Target, the HTH-type transcriptional regulator IscR: MLISTKGRYALRVMIDLAEHQADGFIPLRTIAQRQGISEKYLESIIKLLVKAKLLAGLRGKGGGYRLTMAPEQYTVGSILRLTEDSMAPVSCLEPGAEVCSRSGECRTLALWRGLDKVISDYLNGVTLADLMHTDPEGFDYVI

Starting antibody Fv, with heavy (HC) and light (LC) chains each numbered sequentially: VH: EVQLVESGGGLVQPGGSLRLSCAASGYPLDLPFSHWVRQAPGKGLEWVARVNSDSGSTSYNQKFKGRFTLSVDNSKNTAYLQMNSLRAEDTAVYYCARQRPYWWGQGTLVTVSS VL: DIQMTQSPSSLSASVGDRVTITCRSSQSVKLLVRKNSLHWYQQKPGKAPKLLIYTASRLGSGVPSRFSGSGSGTDFTLTISSLQPEDFATYFCSQDLLYPVTFGQGTKVEIK

This is the structural model for those sequences.
């Protein structure tokens, strides 16, 4: 049930690229510096995101990474499905979980299944655009 | 680009049934929310239902009082709207849509008339 | 349900005019991370709706920069800074913070 460090960092990387989308392809080092993530660990996350086609890479000078779609086309649920082994609220709902000896008689199973659906609806209903910085005005103040 | 293609519209008598389909194609998008939205001739937009294909969770506009059932076939990337006990006021163009909704199909006309 | 009220219901304007359409929700359409779950669509006659503005102020893909959105909470505005002939259409707002998803009644823009 806990969201992993990989999941949290993947979301931060995706938000960073969304907020800097106008800059084109962004070098891995730049993302790592902005997010405070080691380049090696970031590379493993980006490899996963590129394999899933959520990011595109360009090799060479002026290369880097960018989103493949507009920020409103990504959901938190879709990103976390790549990074998390399970989103189940209890262990007996995890994929590959051992059969609960009382699953047919468990009075709380319907409760946990309901929570699982609520979690899925919530995370799949939050877009990357929802997580981007809401800048009400892009103006400079001179004091 | 994602394309959404509705089908299954047509003329049906009051009390009849019709099943609409929405096939998605184009870029592979993991967008689990599929919606149906309708528009009566000369009228505004009215949301019908949504399904979360990740969980199977559904939400319906209560105006239809259980006459409509939304389902998905993930293997075909297709959403279905089963409409039963149709009435003249159900005459509309029915659009399928994805996300919040951001992507829209072209619509399919349903006419309910005796 | 969150009611969405657009104003005006219709308008006529000349090419080059600045056009402003408002949308008001019966309650706030932002909650926690779901910031301003308010969207604008353009619908041309005989066509499906097309996303113009999402989350109150962000331009949809391929939307000309003459379109802009503003507002927060319950009061929102779509602005066309210099009306073009291809902008003849009906414009809708929507909210998707809470189900059912609801739409404004629409604003028909006619080019004089």

All structures and binding effects described here were predicted by computation, and none was measured in a laboratory.

## Mutant 1

HC Leu29Tyr (CDR-H1) with LC Lys35Leu (CDR-L1) reduced predicted binding relative to the starting design, the first reference. HC Leu29 had packed on target Met69, while LC Lys35 had hydrogen-bonded to target Thr134 and the Met132 backbone, bonds a leucine side chain cannot make. The mutant could not be placed reliably and was dropped.

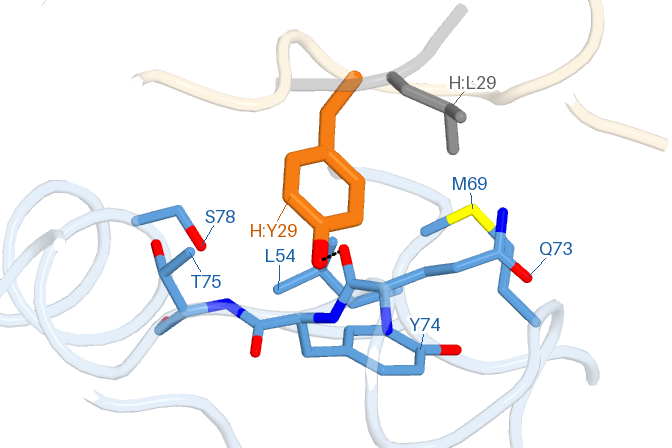
HC Leu29Tyr near target Leu54, Met69 and Ser78, with the old side chain gray, the new one orange and target residues blue. Each close-up shows one of several predicted models, with close polar atoms joined by dashes; the text counts only contacts that most of the models share.

## Mutant 2

HC Ser57Arg (CDR-H2) and HC Tyr102Arg (CDR-H3) were together predicted to be deleterious. HC Ser57 had hydrogen-bonded to target Asp121, and HC Tyr102 had rested on target Glu72. Arginines might seem suited to these acids, but no dependable binding mode emerged.

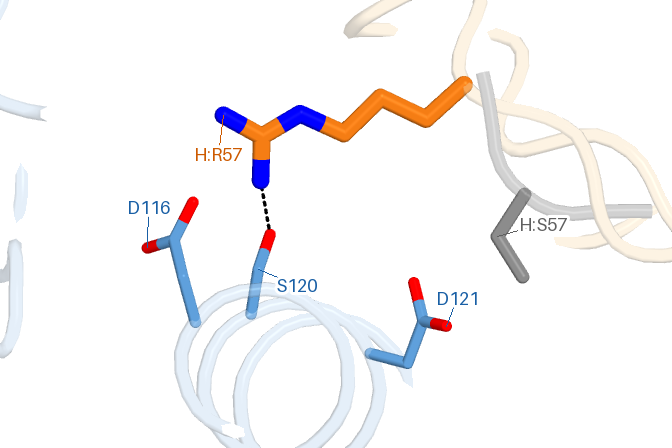
HC Ser57Arg with target Asp116, Ser120 and Asp121.

## Mutant 3

Three CDR-H1 substitutions, HC Leu29Ile, Leu31Ile and Phe33Tyr, were predicted to impair binding. HC Phe33 had lain against a target helix at Asp121, Asn124 and Gly125, while the leucines had met target Met69 and grazed Gln73 and Thr75. The changes were conservative, yet the mutant's position was uncertain, leaving the cause unresolved.

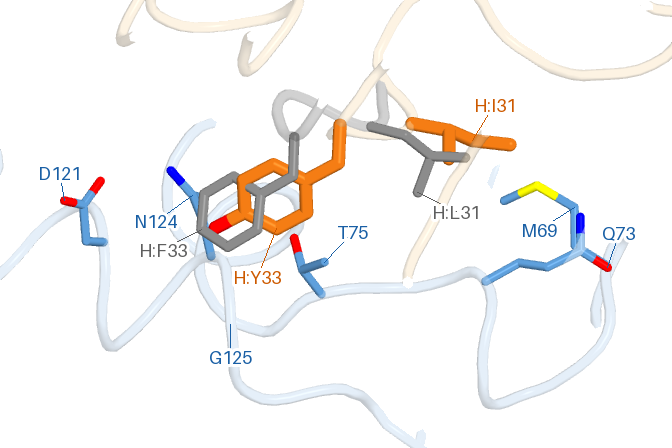
HC Phe33Tyr and Leu31Ile with target Gln73, Thr75, Asp121 and Asn124.

## Mutant 4

With HC Asp30Leu and Ser34Gln, both in CDR-H1, predicted binding was improved. The aspartate had only brushed target Arg81, whereas leucine packed against target Leu54, Met69, Tyr74 and Ser78, a largely nonpolar patch that plausibly suited it better. HC 34 made no lasting target contact in either form, and HC Gln99 gained a hydrogen bond to the target Asn124 backbone. Although neither substitution was tested alone, both were kept in the new reference.

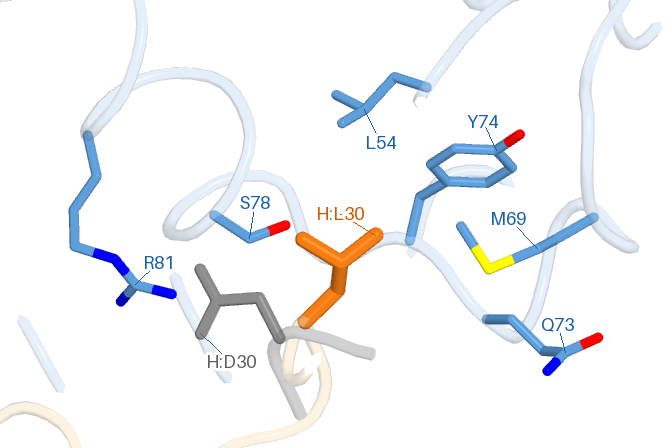
HC Asp30Leu with target Leu54, Met69, Tyr74 and Ser78.

## Mutant 5

HC Leu30His, HC Pro32Asn and the framework substitution LC Tyr54Arg sharply reduced predicted binding, and no credible pose was found. They altered the new leucine contact, a proline resting on target Asn124, and a tyrosine that packed on and hydrogen-bonded to target Glu72. Any of these could have been responsible.

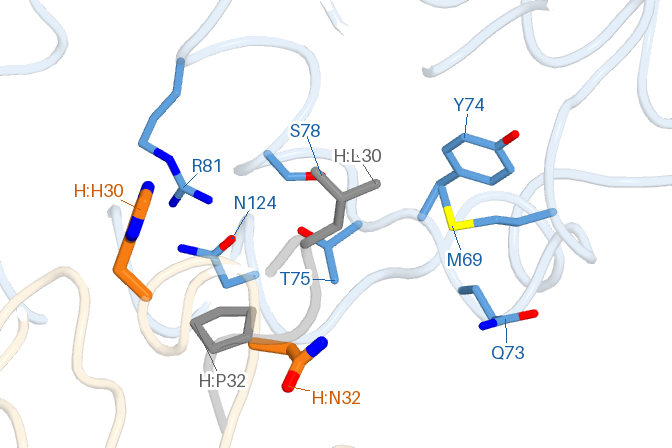
HC Leu30His and Pro32Asn, laid onto the reference pose, with target Met69, Ser78 and Asn124.

## Mutant 6

The pairing of HC Leu29Trp with LC Ser57Asn (CDR-L2) was predicted to be deleterious. Tryptophan packed on target Leu54, where the leucine had only skimmed target Arg81, and LC Tyr54 picked up target Ala129. LC 57 stayed clear of the target. These contacts did not explain the decline.

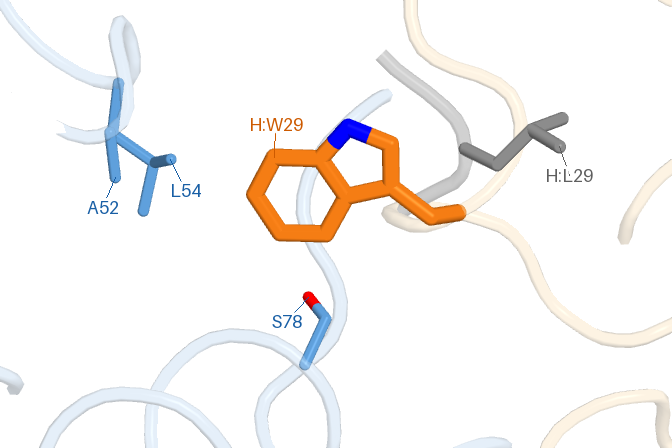
HC Leu29Trp with target Ala52, Leu54 and Ser78.

## Mutant 7

HC Pro28Gly (CDR-H1) plus HC Ser57Pro was predicted to impair binding severely. HC Pro28 had packed on target Met69, and HC Ser57 had touched target Lys117 while hydrogen-bonding to Asp121. No reliable complex was obtained, perhaps because exchanging these residues altered the backbone preferences of both loops.

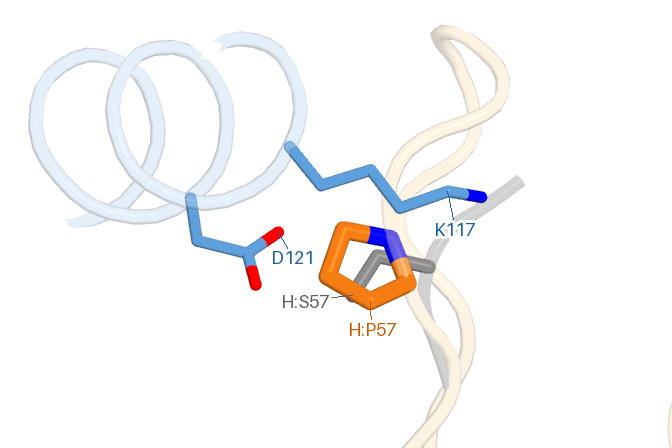
HC Ser57Pro, laid onto the reference pose, with target Lys117 and Asp121.

## Mutant 8

HC Ser55Gln (CDR-H2) with LC Arg58Ser (CDR-L2) left predicted binding essentially unchanged. The longer glutamine hydrogen-bonded to target Asp116 and packed on Ser120, but LC 58 lost its bond to the target His133 backbone, and HC Asp54 its bond to target Ser120. Gains and losses may have cancelled, and the reference stood.

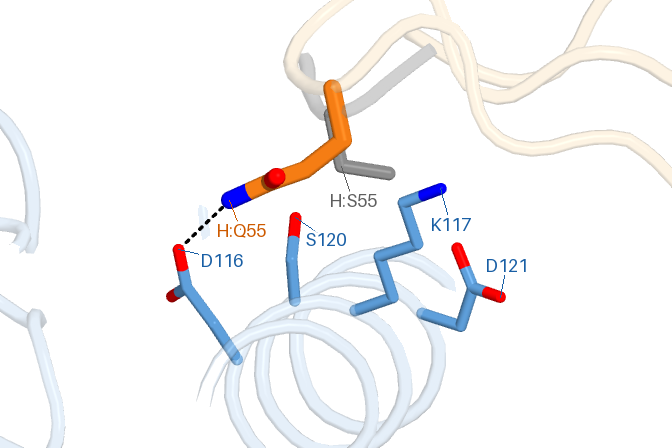
HC Ser55Gln with target Asp116, Lys117, Ser120 and Asp121.

## Mutant 9

Predicted binding fell with HC Pro28Thr and LC Leu31Thr (CDR-L1). Threonine at HC 28 gave up the packing on target Met69, while LC 31 had no stable target contact before or after. Nearby, LC Leu32 gained target Tyr122 and LC Val33 lost target Val126. This reshuffling offered no clear cause.

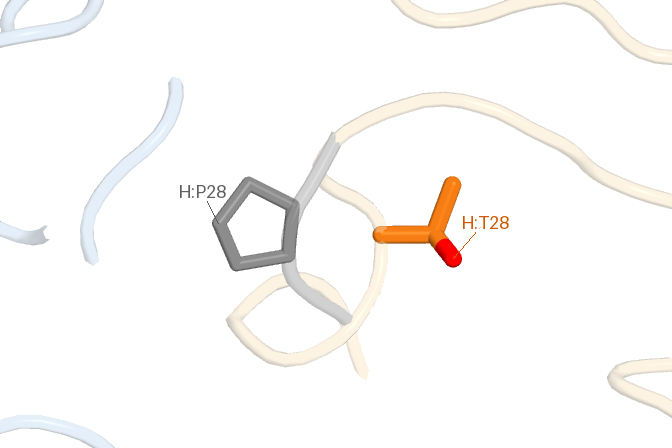
HC Pro28Thr, with the reference laid onto the mutant's pose and no target residue close enough to draw.

## Mutant 10

HC Pro28Thr, Leu29Trp and Tyr102Thr were jointly predicted to be beneficial. Tryptophan again packed on target Leu54, while the threonines relinquished target Met69 and Glu72. New hydrogen bonds joined HC Arg100 to target Thr127 and LC Arg34 to the target Gly125 backbone. The first two substitutions had each appeared in a poorer mutant, so the combination apparently mattered. All three entered the reference.

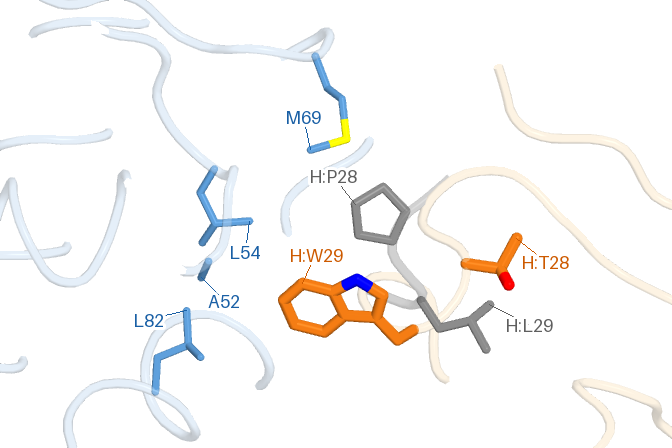
HC Leu29Trp and Pro28Thr with target Ala52, Leu54 and Met69.

## Mutant 11

LC Arg34Tyr (CDR-L1) with LC Arg58Gln reduced predicted binding. LC Arg34 had formed a salt bridge with target Asp130, bonded to the Gly125 backbone and packed on Val126, whereas tyrosine only grazed Tyr122 and Asp130. At LC 58, arginine had rested on target Met132, while glutamine packed on and hydrogen-bonded to target His133. Losing the charge pair may have outweighed that new bond.

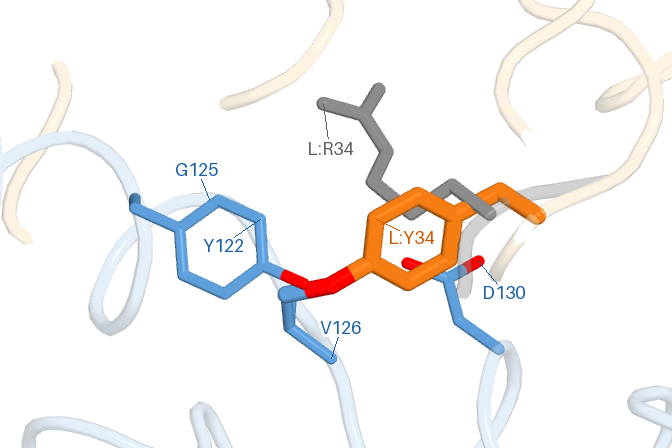
LC Arg34Tyr with target Tyr122, Gly125, Val126 and Asp130.

## Mutant 12

HC Leu30Trp and LC Thr55His (CDR-L2) were predicted to be strongly deleterious, with no trustworthy pose. HC Leu30 had packed on target Leu54 and Met69, with backbone hydrogen bonds to Thr75 and Ser78, while LC Thr55 had merely skirted target Asp130. Together with mutant 5, this suggested that rings fit poorly at HC 30, although both mutants carried other substitutions.

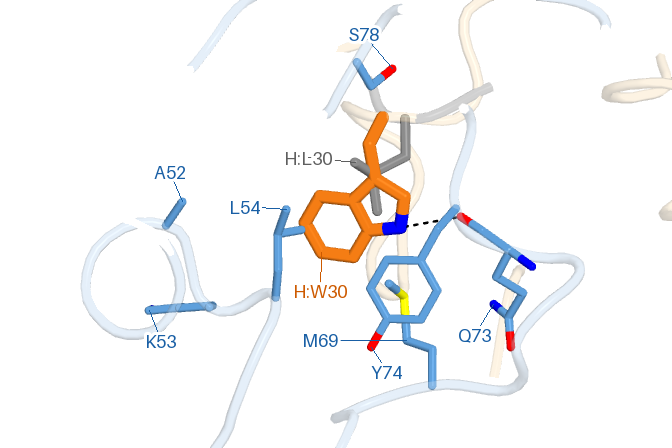
HC Leu30Trp with target Leu54, Met69, Tyr74 and Ser78.

## Mutant 13

Combining HC Asp54Asn (CDR-H2) with LC Arg34Asp greatly reduced predicted binding. The first neutralized the salt-bridge partner of target Arg81, and the second put an acid where arginine had paired with target Asp130. Disrupting both charge pairs plausibly explained why the mutant found no settled position.

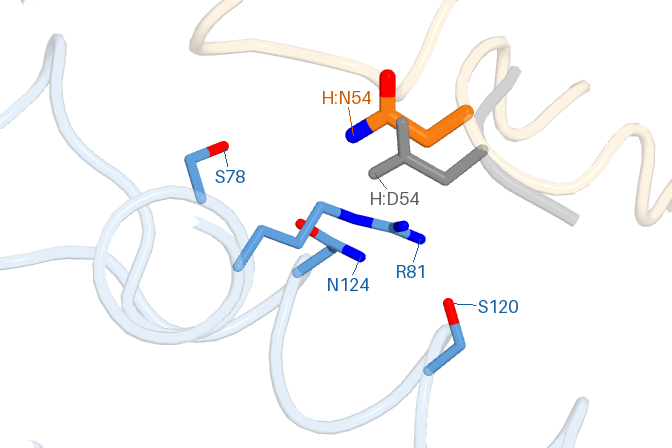
HC Asp54Asn with target Arg81, Ser120 and Asn124.

## Mutant 14

HC Ser55Arg with LC Leu31Thr was predicted to improve binding, and this mutant became the reference. Serine had hardly reached target Ser120 and Asp121, whereas the long, cationic arginine formed a salt bridge with target Asp116. LC Thr31 remained off the target, and LC Lys35 gained packing on target Asp130. The improvement came despite lost hydrogen bonds from HC Ser57 and LC Arg34, and despite HC Arg50 nearing the like-charged target Lys117.

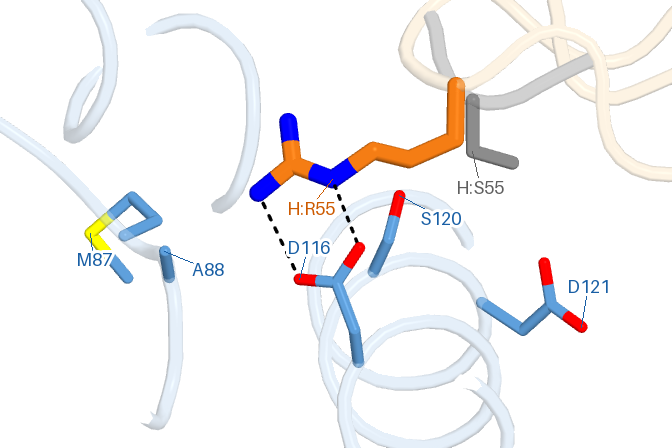
HC Ser55Arg with target Asp116, Ser120 and Asp121.

## Mutant 15

The reversion HC Arg55Ser, with LC Lys35Arg and Asn36Tyr in CDR-L1, was predicted to be neutral. The salt bridge to target Asp116 disappeared. LC Arg35 kept lysine's bond to the target Met132 backbone and added one to the Asp130 backbone, possibly compensating, while LC 36 stayed out of contact. The reference was retained.

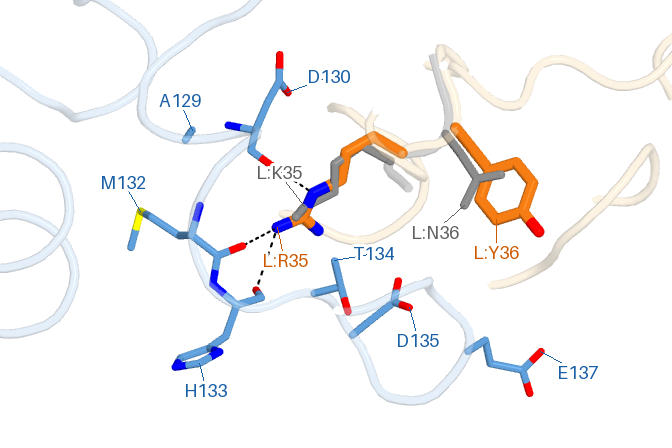
LC Lys35Arg and Asn36Tyr with target Asp130, Met132 and Thr134.

## Mutant 16

Predicted binding was about unchanged by HC Arg55Ser, LC Val33Ile (CDR-L1) and LC Asp96Ser (CDR-L3). HC Ser55 touched target Lys117 instead of Asp116, and HC Ser57 regained its bond to target Asp121. LC 33 shifted from target Leu131 to Val126, and LC 96 made no lasting contact. The salt bridge to target Asp116 again appeared replaceable, and these substitutions were not kept.

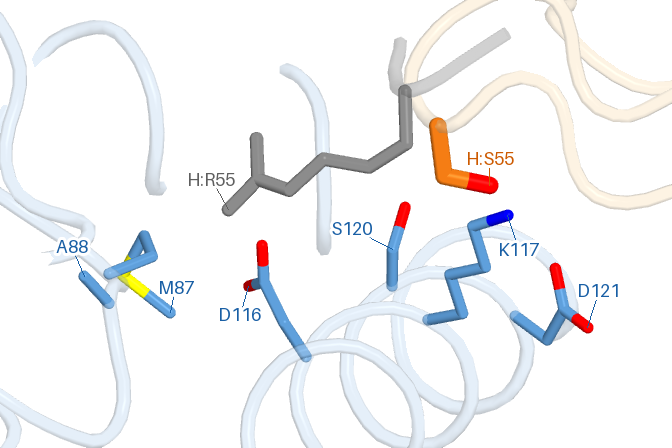
HC Arg55Ser with target Asp116, Lys117, Ser120 and Asp121.

## The resulting design

Mutant 14 was the best overall, carrying HC Pro28Thr, Leu29Trp, Asp30Leu, Ser34Gln, Ser55Arg and Tyr102Thr, plus LC Leu31Thr. Its predicted binding was greatly improved over the start, with moderate confidence in the modelled interface.

Final sequence: VH: EVQLVESGGGLVQPGGSLRLSCAASGYTWLLPFQHWVRQAPGKGLEWVARVNSDRGSTSYNQKFKGRFTLSVDNSKNTAYLQMNSLRAEDTAVYYCARQRPTWWGQGTLVTVSS VL: DIQMTQSPSSLSASVGDRVTITCRSSQSVKTLVRKNSLHWYQQKPGKAPKLLIYTASRLGSGVPSRFSGSGSGTDFTLTISSLQPEDFATYFCSQDLLYPVTFGQGTKVEIK

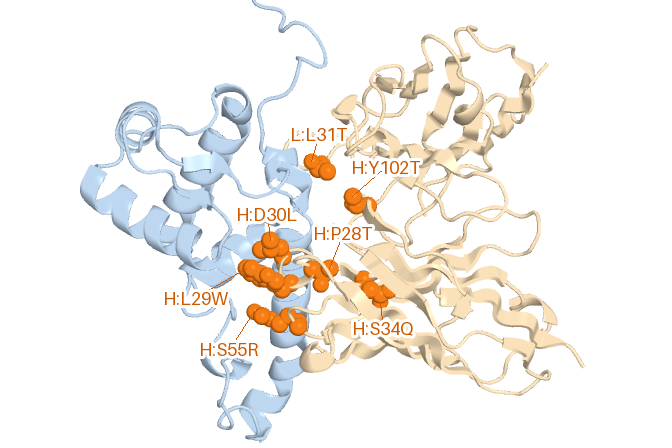
The final complex, with the target pale blue, the binder pale orange and side chains that differ from the start as orange spheres.

## What the predictions favored

The predictions favored nonpolar packing on target Leu54 and Met69, supplied by leucine at HC 30 and, in the right combination, tryptophan at HC 29. HC Pro32 and Phe33 lay against the target helix around Asn124, where HC Asn52 and Gln99 added hydrogen bonds.

Complementary charges surrounded these contacts: an acid at HC 54 for target Arg81, and arginines at HC 50 and HC 100 for target Asp121 and Asp130. Arginine at HC 55 reached target Asp116 but seemed optional. The light chain contributed a tyrosine at LC 54 for target Glu72, an aliphatic residue at LC 33 near target Leu131, and a basic residue at LC 35 for the target Met132 backbone.

The predictions disfavored mutants with histidine or tryptophan at HC 30, arginine or proline at HC 57, asparagine at HC 54, or tyrosine or aspartate at LC 34. Because every mutant combined substitutions, these preferences remained inferences rather than isolated effects.